Interviewer: Which surface of the target does this binder cover?

Designer: A patch of helices, strands and loops, where charged side chains lie among aromatic and aliphatic ones. The target is an antibiotic biosynthesis monooxygenase from Gemmatimonadota, possibly just one domain of it. The binder is a nanobody that reaches it mainly through CDR2 and CDR3. Every structure and binding effect discussed here is computed, not measured.

Interviewer: Numbering runs sequentially along each chain, with no antibody scheme.

The target is: MPRTLTMSRVRVRAGAEGDYLAAIRELAALHEARGRHLWVFRGAGRPGRFLECSESRDADTHRTVAPATDGERRLEARIRAVAEYEPEAWDLWEEVRSES

The starting binder, our first working design, is: QVQLVESGGGSVQAGGSLRLSCAASGSISSLKIFGWFRQAPGKEREGVAALITRNGDTYYADSVKGRFTVSLDNAKNTVYLQMNSLKPEDTALYYCAAKTKIDHYIFSDLGYDYWGQGTQVTVSA

Computed backbone of the complex, before any changes:
Amino acid sequence: MPRTLTMSRVRVRAGAEGDYLAAIRELAALHEARGRHLWVFRGAGRPGRFLECSESRDADTHRTVAPATDGERRLEARIRAVAEYEPEAWDLWEEVRSES
Amino acid sequence: QVQLVESGGGSVQAGGSLRLSCAASGSISSLKIFGWFRQAPGKEREGVAALITRNGDTYYADSVKGRFTVSLDNAKNTVYLQMNSLKPEDTALYYCAAKTKIDHYIFSDLGYDYWGQGTQVTVSA
């Protein structure tokens, strides 16, 4: 099964970058236990713009999502308060390998 | 505003199949994700299946993967849940739900803006 990725472009409200980064760091830690690895990149020269890259060992791991805990629900509410995601956020990409 | 109406629930013996329908009406162009949830007596509501309207991608809870299939008929604005190889533990009230914003949790019920009334599915041994 090919390794999979989502790339999510995020717009963060002016003045809320610190709150966003704090929440997304906590989210990344929680996602690690679910087999998902999350990296966040700042848009160079673009205040308030970020790229979230979430990677999983395969599409099944990426698509099979356990129910959110109360802590995860609260984190999502914190992120939603300050950030908006572009529509492509859920587009799934698969790694292309040169070997069979 | 969006209205969601489920139908197709009923009683079936273990191993059987049912197809649930969820008809969507109103401001449906704003909907990003359709989800199916279920709630058994004495249990918390849990996500079962979801479909992303933008690209048709689907997500399933581990407990139903390989047995349930979610699909969307855009012409009828109707979401389906095909349930095969049903088990007694699938007995629950099944809800259709819809989400207008993208976030990190496809099966968090708090992220869904619109909900149907539910349709009962009962699976006997």

What's the predicted binding outcome of K99R?

Designer: No meaningful shift. The binder's Lys99, in CDR3, sits near the target's Arg80, and arginine keeps the same pairing of positive charges. The working design stays as it is.

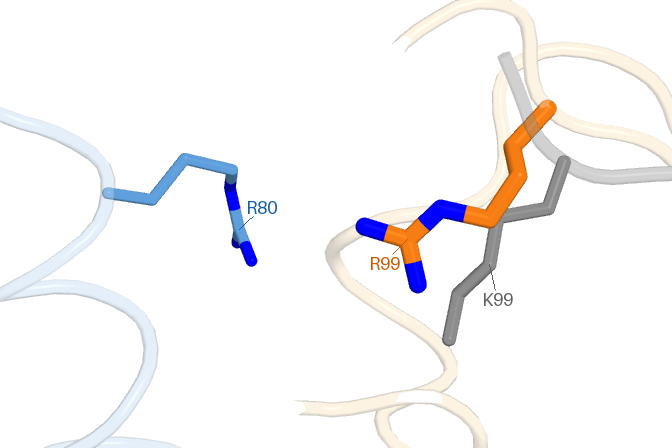
K99R beside target Arg80, with the old side chain gray, the new one orange and target residues blue. In every panel, a dashed line is a polar contact in that particular model; a bond that most other predictions lack is treated as absent in the text.

Interviewer: Claim: the Y105R variant and the working design are predicted to bind about equally. True or false?

Designer: False; the variant is predicted to bind worse. Tyr105 in CDR3 rests against the target's Leu27, Ala68, Glu72 and Glu76. With arginine, the complex can't be modelled reliably. Despite the nearby glutamates, I infer that this site suits a ring better than a positive charge.

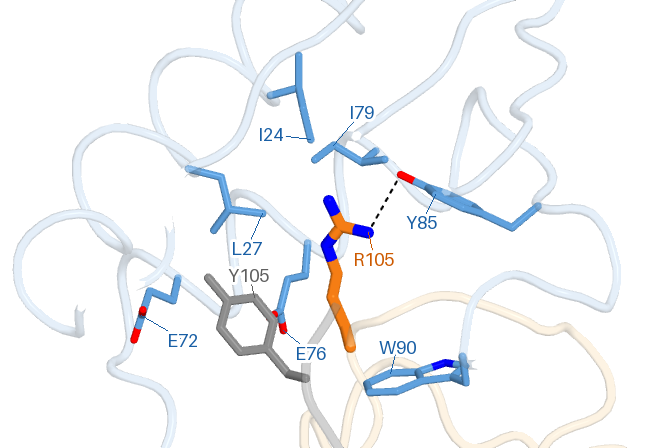
Y105R among target Leu27, Glu72, Glu76 and Ile79.

Interviewer: Would you expect S108Q to loosen the binder's hold?

Designer: Yes, the predicted hold loosens. Ser108 in CDR3 only grazes the target's Ala68 and Arg73, and glutamine just brushes Ala68. Elsewhere, binder Ile106 loses target Val65, and binder Asp109 loses its salt bridge to Arg73. The longer side chain may unsettle the loop.

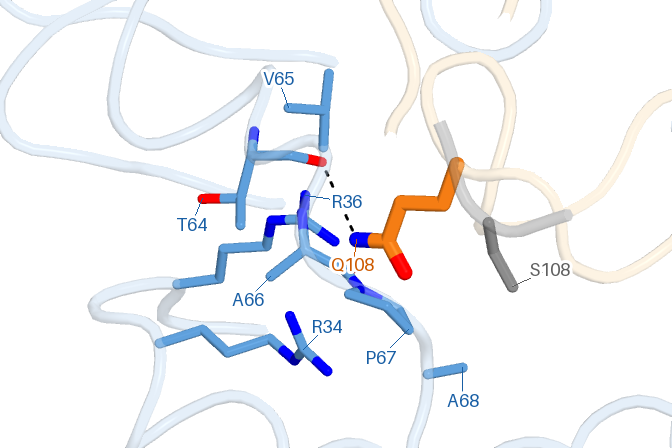
S108Q near target Val65, Ala66 and Ala68, with the old binder laid onto the new pose.

Interviewer: What's the computed outcome of R54K, H104F and L110F together?

Designer: A large reduction. Arg54 in CDR2 forms salt bridges with the target's Glu88 and Asp91. In CDR3, His104 hydrogen-bonds to target Glu52, Glu76 and Tyr85, and Leu110 leans on Arg73. Phenylalanine cannot supply histidine's side-chain hydrogen bonds, but the variant has no dependable placement, and no single substitution can be blamed.

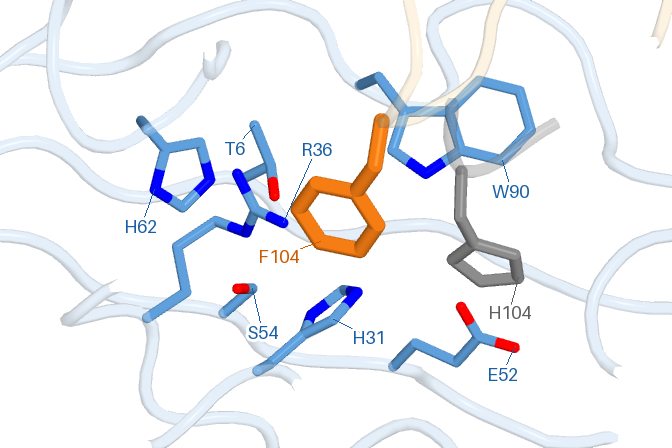
H104F with target His31, Arg36, Glu52 and Trp90.

Interviewer: True or false: a variant with R54K, Y105K and F107M matches the working design in predicted binding.

Designer: False; it is predicted to bind far worse. It alters Arg54 and removes the rings of Tyr105 and Phe107, the latter a CDR3 contact with target Val65. Its position on the target is uncertain. Lysine at 105 echoes the earlier arginine, though the other substitutions may contribute.

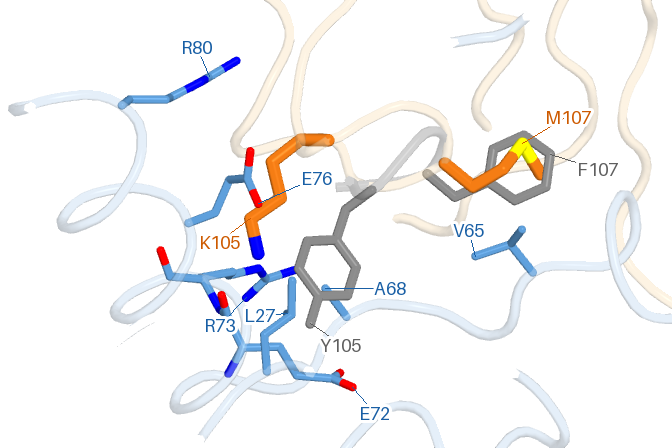
Y105K and F107M near target Leu27, Val65, Glu72 and Glu76, with the variant laid onto the earlier design's pose.

Interviewer: Would you expect D103R to weaken the hold?

Designer: Yes, the prediction is weaker. Asp103 in CDR3 forms a salt bridge with target Arg80 and a backbone hydrogen bond to Trp90, while lying close to the similarly charged Glu76. The arginine variant yields no trustworthy structure. Facing Arg80 with another positive charge plausibly costs more than Glu76 can repay.

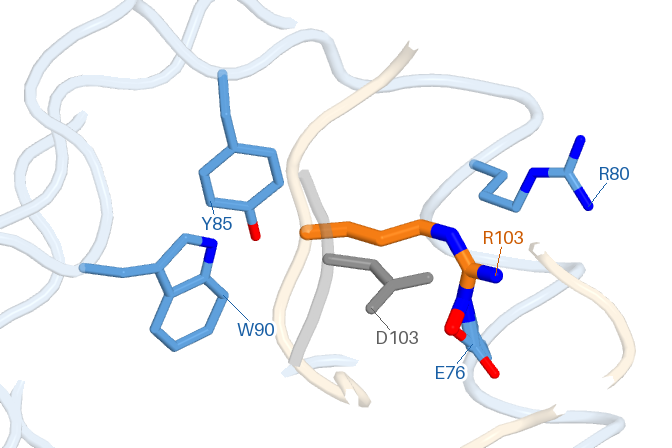
D103R with target Glu76, Arg80, Tyr85 and Trp90.

Interviewer: How does predicted binding respond to D103E, L110Q and G111E?

Designer: It falls. Glu103 keeps the salt bridge to target Arg80, and Glu111 forms one where glycine offered a backbone hydrogen bond. But Gln110 hardly reaches Arg73, and target Trp90 loses its contacts with binder residues 52, 59 and 103. Arg54 also loses its bridge to target Glu88. Extra charge pairing apparently doesn't offset the losses, so the starting binder remains the working design.

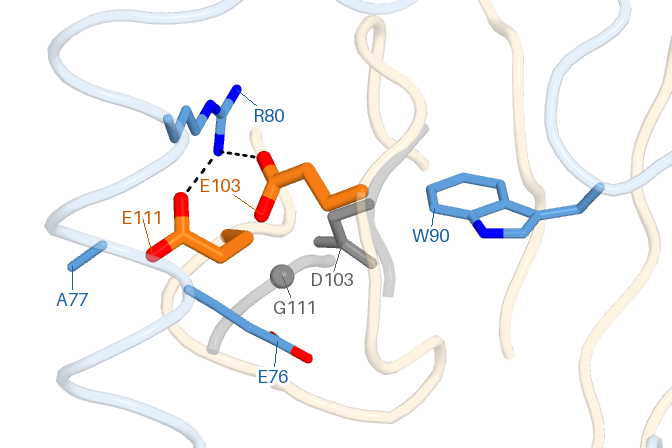
D103E and G111E near target Glu76, Arg80 and Trp90.

Interviewer: Claim: L110M leaves predicted binding about equal. True or false?

Designer: True, about equal. Methionine lies against target Arg73 as leucine does, although binder Ile106 slips off Trp90. Either nonpolar chain seems adequate here, and leucine stays.

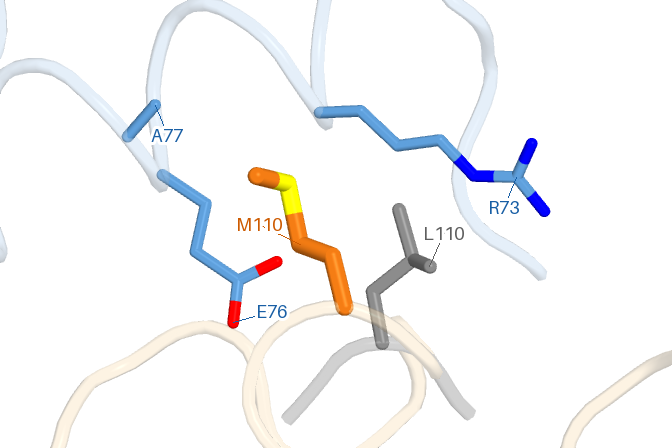
L110M beside target Arg73, Glu76 and Ala77.

Interviewer: Would you expect Y59D to loosen the grip?

Designer: Yes, it loosens in the prediction. Tyr59 in CDR2 lies against the target's Arg63 and Trp90. With aspartate, the binding arrangement is unresolved. A short acid might seem a partner for Arg63, but it probably lacks the reach and nonpolar surface to cover this spot.

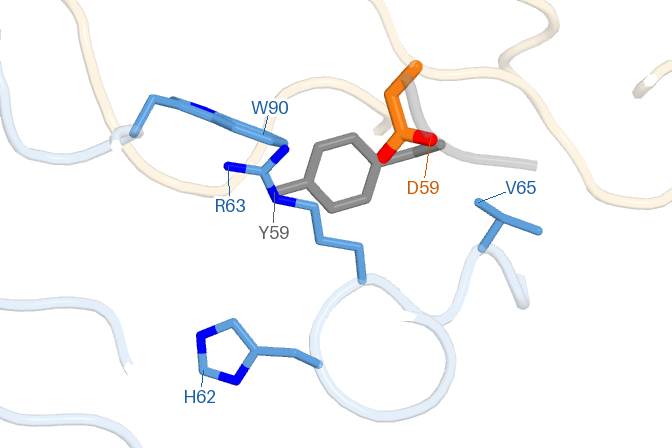
Y59D with target His62, Arg63, Val65 and Trp90.

Interviewer: What's the modelled outcome of K101W, I102M and H104T, all in CDR3?

Designer: No meaningful shift. Trp101 settles against target Arg80, which lysine only skims. Met102 keeps Trp90 and trades Tyr85 and Pro87 for Ala89. Thr104 touches only Tyr85, giving up histidine's hydrogen bonds. Gains may balance losses, or those bonds may matter little in this setting. None of the substitutions is carried forward.

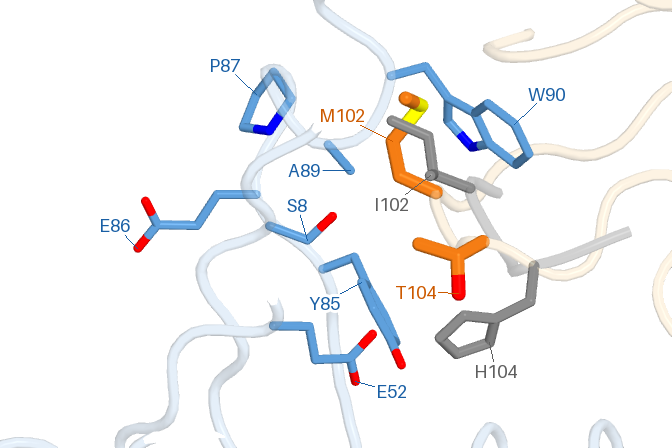
H104T and I102M near target Glu52, Tyr85, Ala89 and Trp90.

Interviewer: True or false: the D103Q variant is predicted to bind about as well as the working design.

Designer: True. Glutamine replaces the salt bridge to target Arg80 with a hydrogen bond and removes the charge conflict with Glu76. Elsewhere, binder Arg54 loses its bridge to Glu88 and Ile106 loses Trp90. Aspartate stays, but a neutral polar partner for Arg80 appears sufficient.

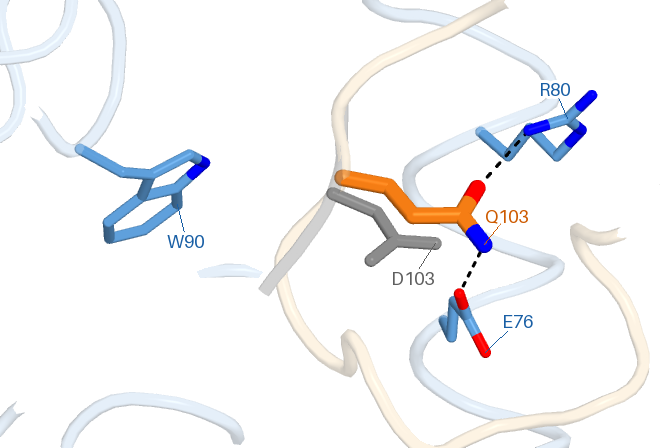
D103Q with target Glu76, Arg80 and Trp90.

Interviewer: Would you expect T58G to loosen the hold?

Designer: No, it tightens the predicted hold, and this variant becomes the working design. Threonine and glycine at this CDR2 position both make only glancing contact with target Arg63. Binder Arg54 gains contact with Asp91, while Lys65 loses its salt bridge to Asp60 and Ile102 leaves Trp90. These contacts don't explain the gain.

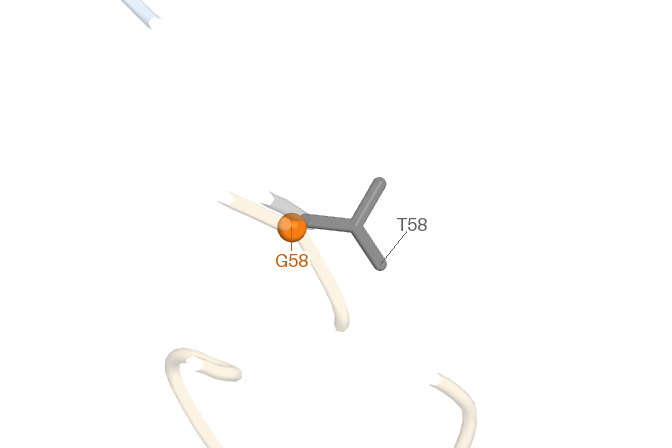
T58G, with no target residue close enough to be drawn.

Interviewer: What does the prediction give for H104P?

Designer: No meaningful shift. His104 now touches the target's Ile24, Leu27, Ile79 and Tyr85 and hydrogen-bonds to Glu52 and Tyr85. Proline keeps only a contact with Tyr85, and binder Arg54 and Asn55 lose interactions too. However, binder Asp103 and Tyr105 gain contacts with Tyr85, and Tyr105 also reaches Ile79, so the neighbours may compensate. Histidine stays.

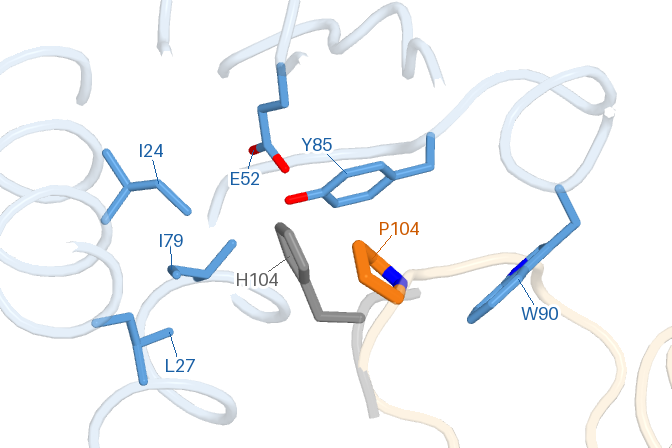
H104P among target Ile24, Leu27, Glu52, Ile79 and Tyr85.

Interviewer: Claim: G58W, Y59K and I106L together leave predicted binding about equal. True or false?

Designer: False; the variant is predicted to bind better and becomes the working design. Trp58 lies against target Arg63, where an aromatic face can suit arginine's flat, charged end. Lys59 keeps tyrosine's contacts with Arg63, Val65 and Trp90, presumably through a long carbon chain that aspartate lacks. Leu106 retains Trp90 but lets go of Val65. Binder His104 also gains a hydrogen bond to target Ser8. The credit belongs to the set, since no variant separates its members.

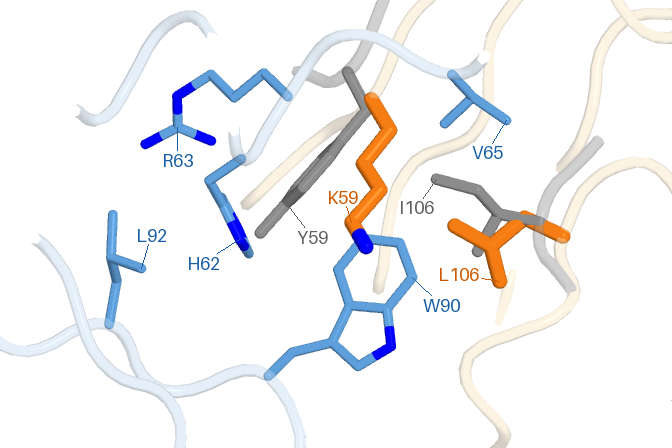
Y59K and I106L with target His62, Arg63, Val65, Trp90 and Leu92.

Interviewer: Would you expect Y105F to slacken the hold?

Designer: No, it is predicted to tighten, and the working design takes it on. Phenylalanine keeps the target's Leu27, Glu76 and Ile79 and adds Leu75. Dropping the hydroxyl probably suits this largely nonpolar site, consistent with the poor showing of charged residues here. CDR2 also shifts: Asp57 gains a hydrogen bond to target His62, Asn55 switches from Asp91 to the Trp90 backbone, and Arg54 loses Pro87 and its salt bridge to Glu88.

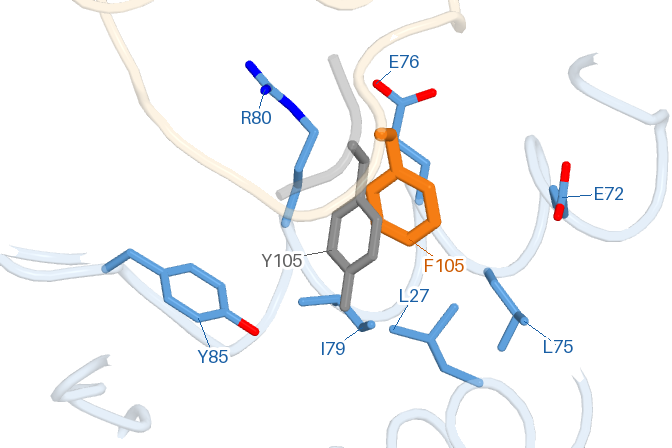
Y105F among target Leu27, Leu75, Glu76 and Ile79.

Interviewer: What's the predicted outcome of R54G?

Designer: A large reduction, so arginine stays. Even without a salt bridge, Arg54 rests against target Glu88 and hydrogen-bonds to its backbone. Glycine makes no lasting contact, and binder Lys59 loses its packing against His62. I infer that arginine anchors this edge of the interface, though glycine's flexibility could also disturb CDR2.

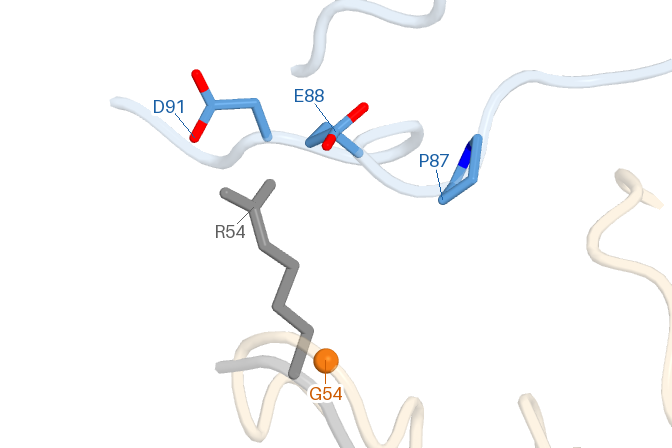
R54G beside target Pro87, Glu88 and Asp91.

Interviewer: True or false: H104P, made in the current working design, leaves predicted binding about equal.

Designer: False; this variant is predicted to bind far worse and is set aside. His104 contacts target Leu27 and Trp90 and hydrogen-bonds to Glu52 and Tyr85. Proline touches Tyr85 and Trp90 but forms no hydrogen bonds, and binder Asp57 loses its packing against His62 and Leu92. A new salt bridge from framework Glu44 to target Arg73 doesn't rescue it. The same substitution is neutral in the earlier design, where Tyr105 hydrogen-bonds to Tyr85. Phe105 can't do that, which may explain the difference, although other positions have changed too.

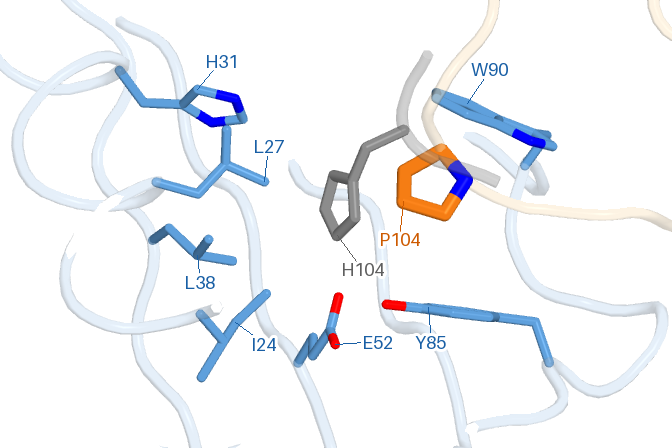
H104P among target Leu27, Glu52, Tyr85 and Trp90.

Interviewer: Which design is best overall?

Designer: The one carrying T58W, Y59K, Y105F and I106L relative to the start. It is predicted to bind far better than the starting nanobody, with a confidently modelled interface.

Its sequence is: QVQLVESGGGSVQAGGSLRLSCAASGSISSLKIFGWFRQAPGKEREGVAALITRNGDWKYADSVKGRFTVSLDNAKNTVYLQMNSLKPEDTALYYCAAKTKIDHFLFSDLGYDYWGQGTQVTVSA

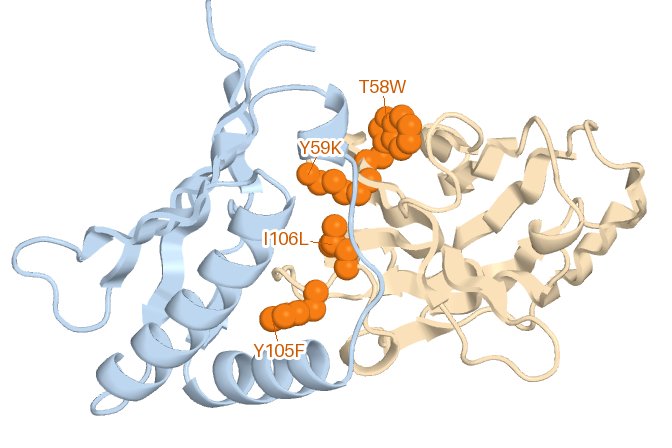
The whole final complex, with the target pale blue, the binder pale orange and side chains that differ from the start as orange spheres.

Interviewer: What does this target want from a binder?

Designer: In CDR3, the predictions favor a nonpolar ring at 105, against the target's Leu27, Leu75 and Ile79. Beside it they favor histidine at 104, bonding to Glu52 and Tyr85, and aspartate or glutamine at 103, facing Arg80. Serine is preferred to glutamine at 108, while 99 and 110 tolerate conservative swaps.

In CDR2, they favor arginine at 54, reaching target Glu88, and a long or aromatic side chain at 59, along Arg63 and Val65. Trp58 and Lys59 are supported only as a set with Leu106. Binder Ile52 and Ile102 cover target Trp90, and Phe107 covers Val65.

The predictions argue against positive charge at 103 or 105, aspartate at 59, glycine at 54, and proline at 104 in the final design. A substitution tolerated in one design needs checking again once its neighbours change.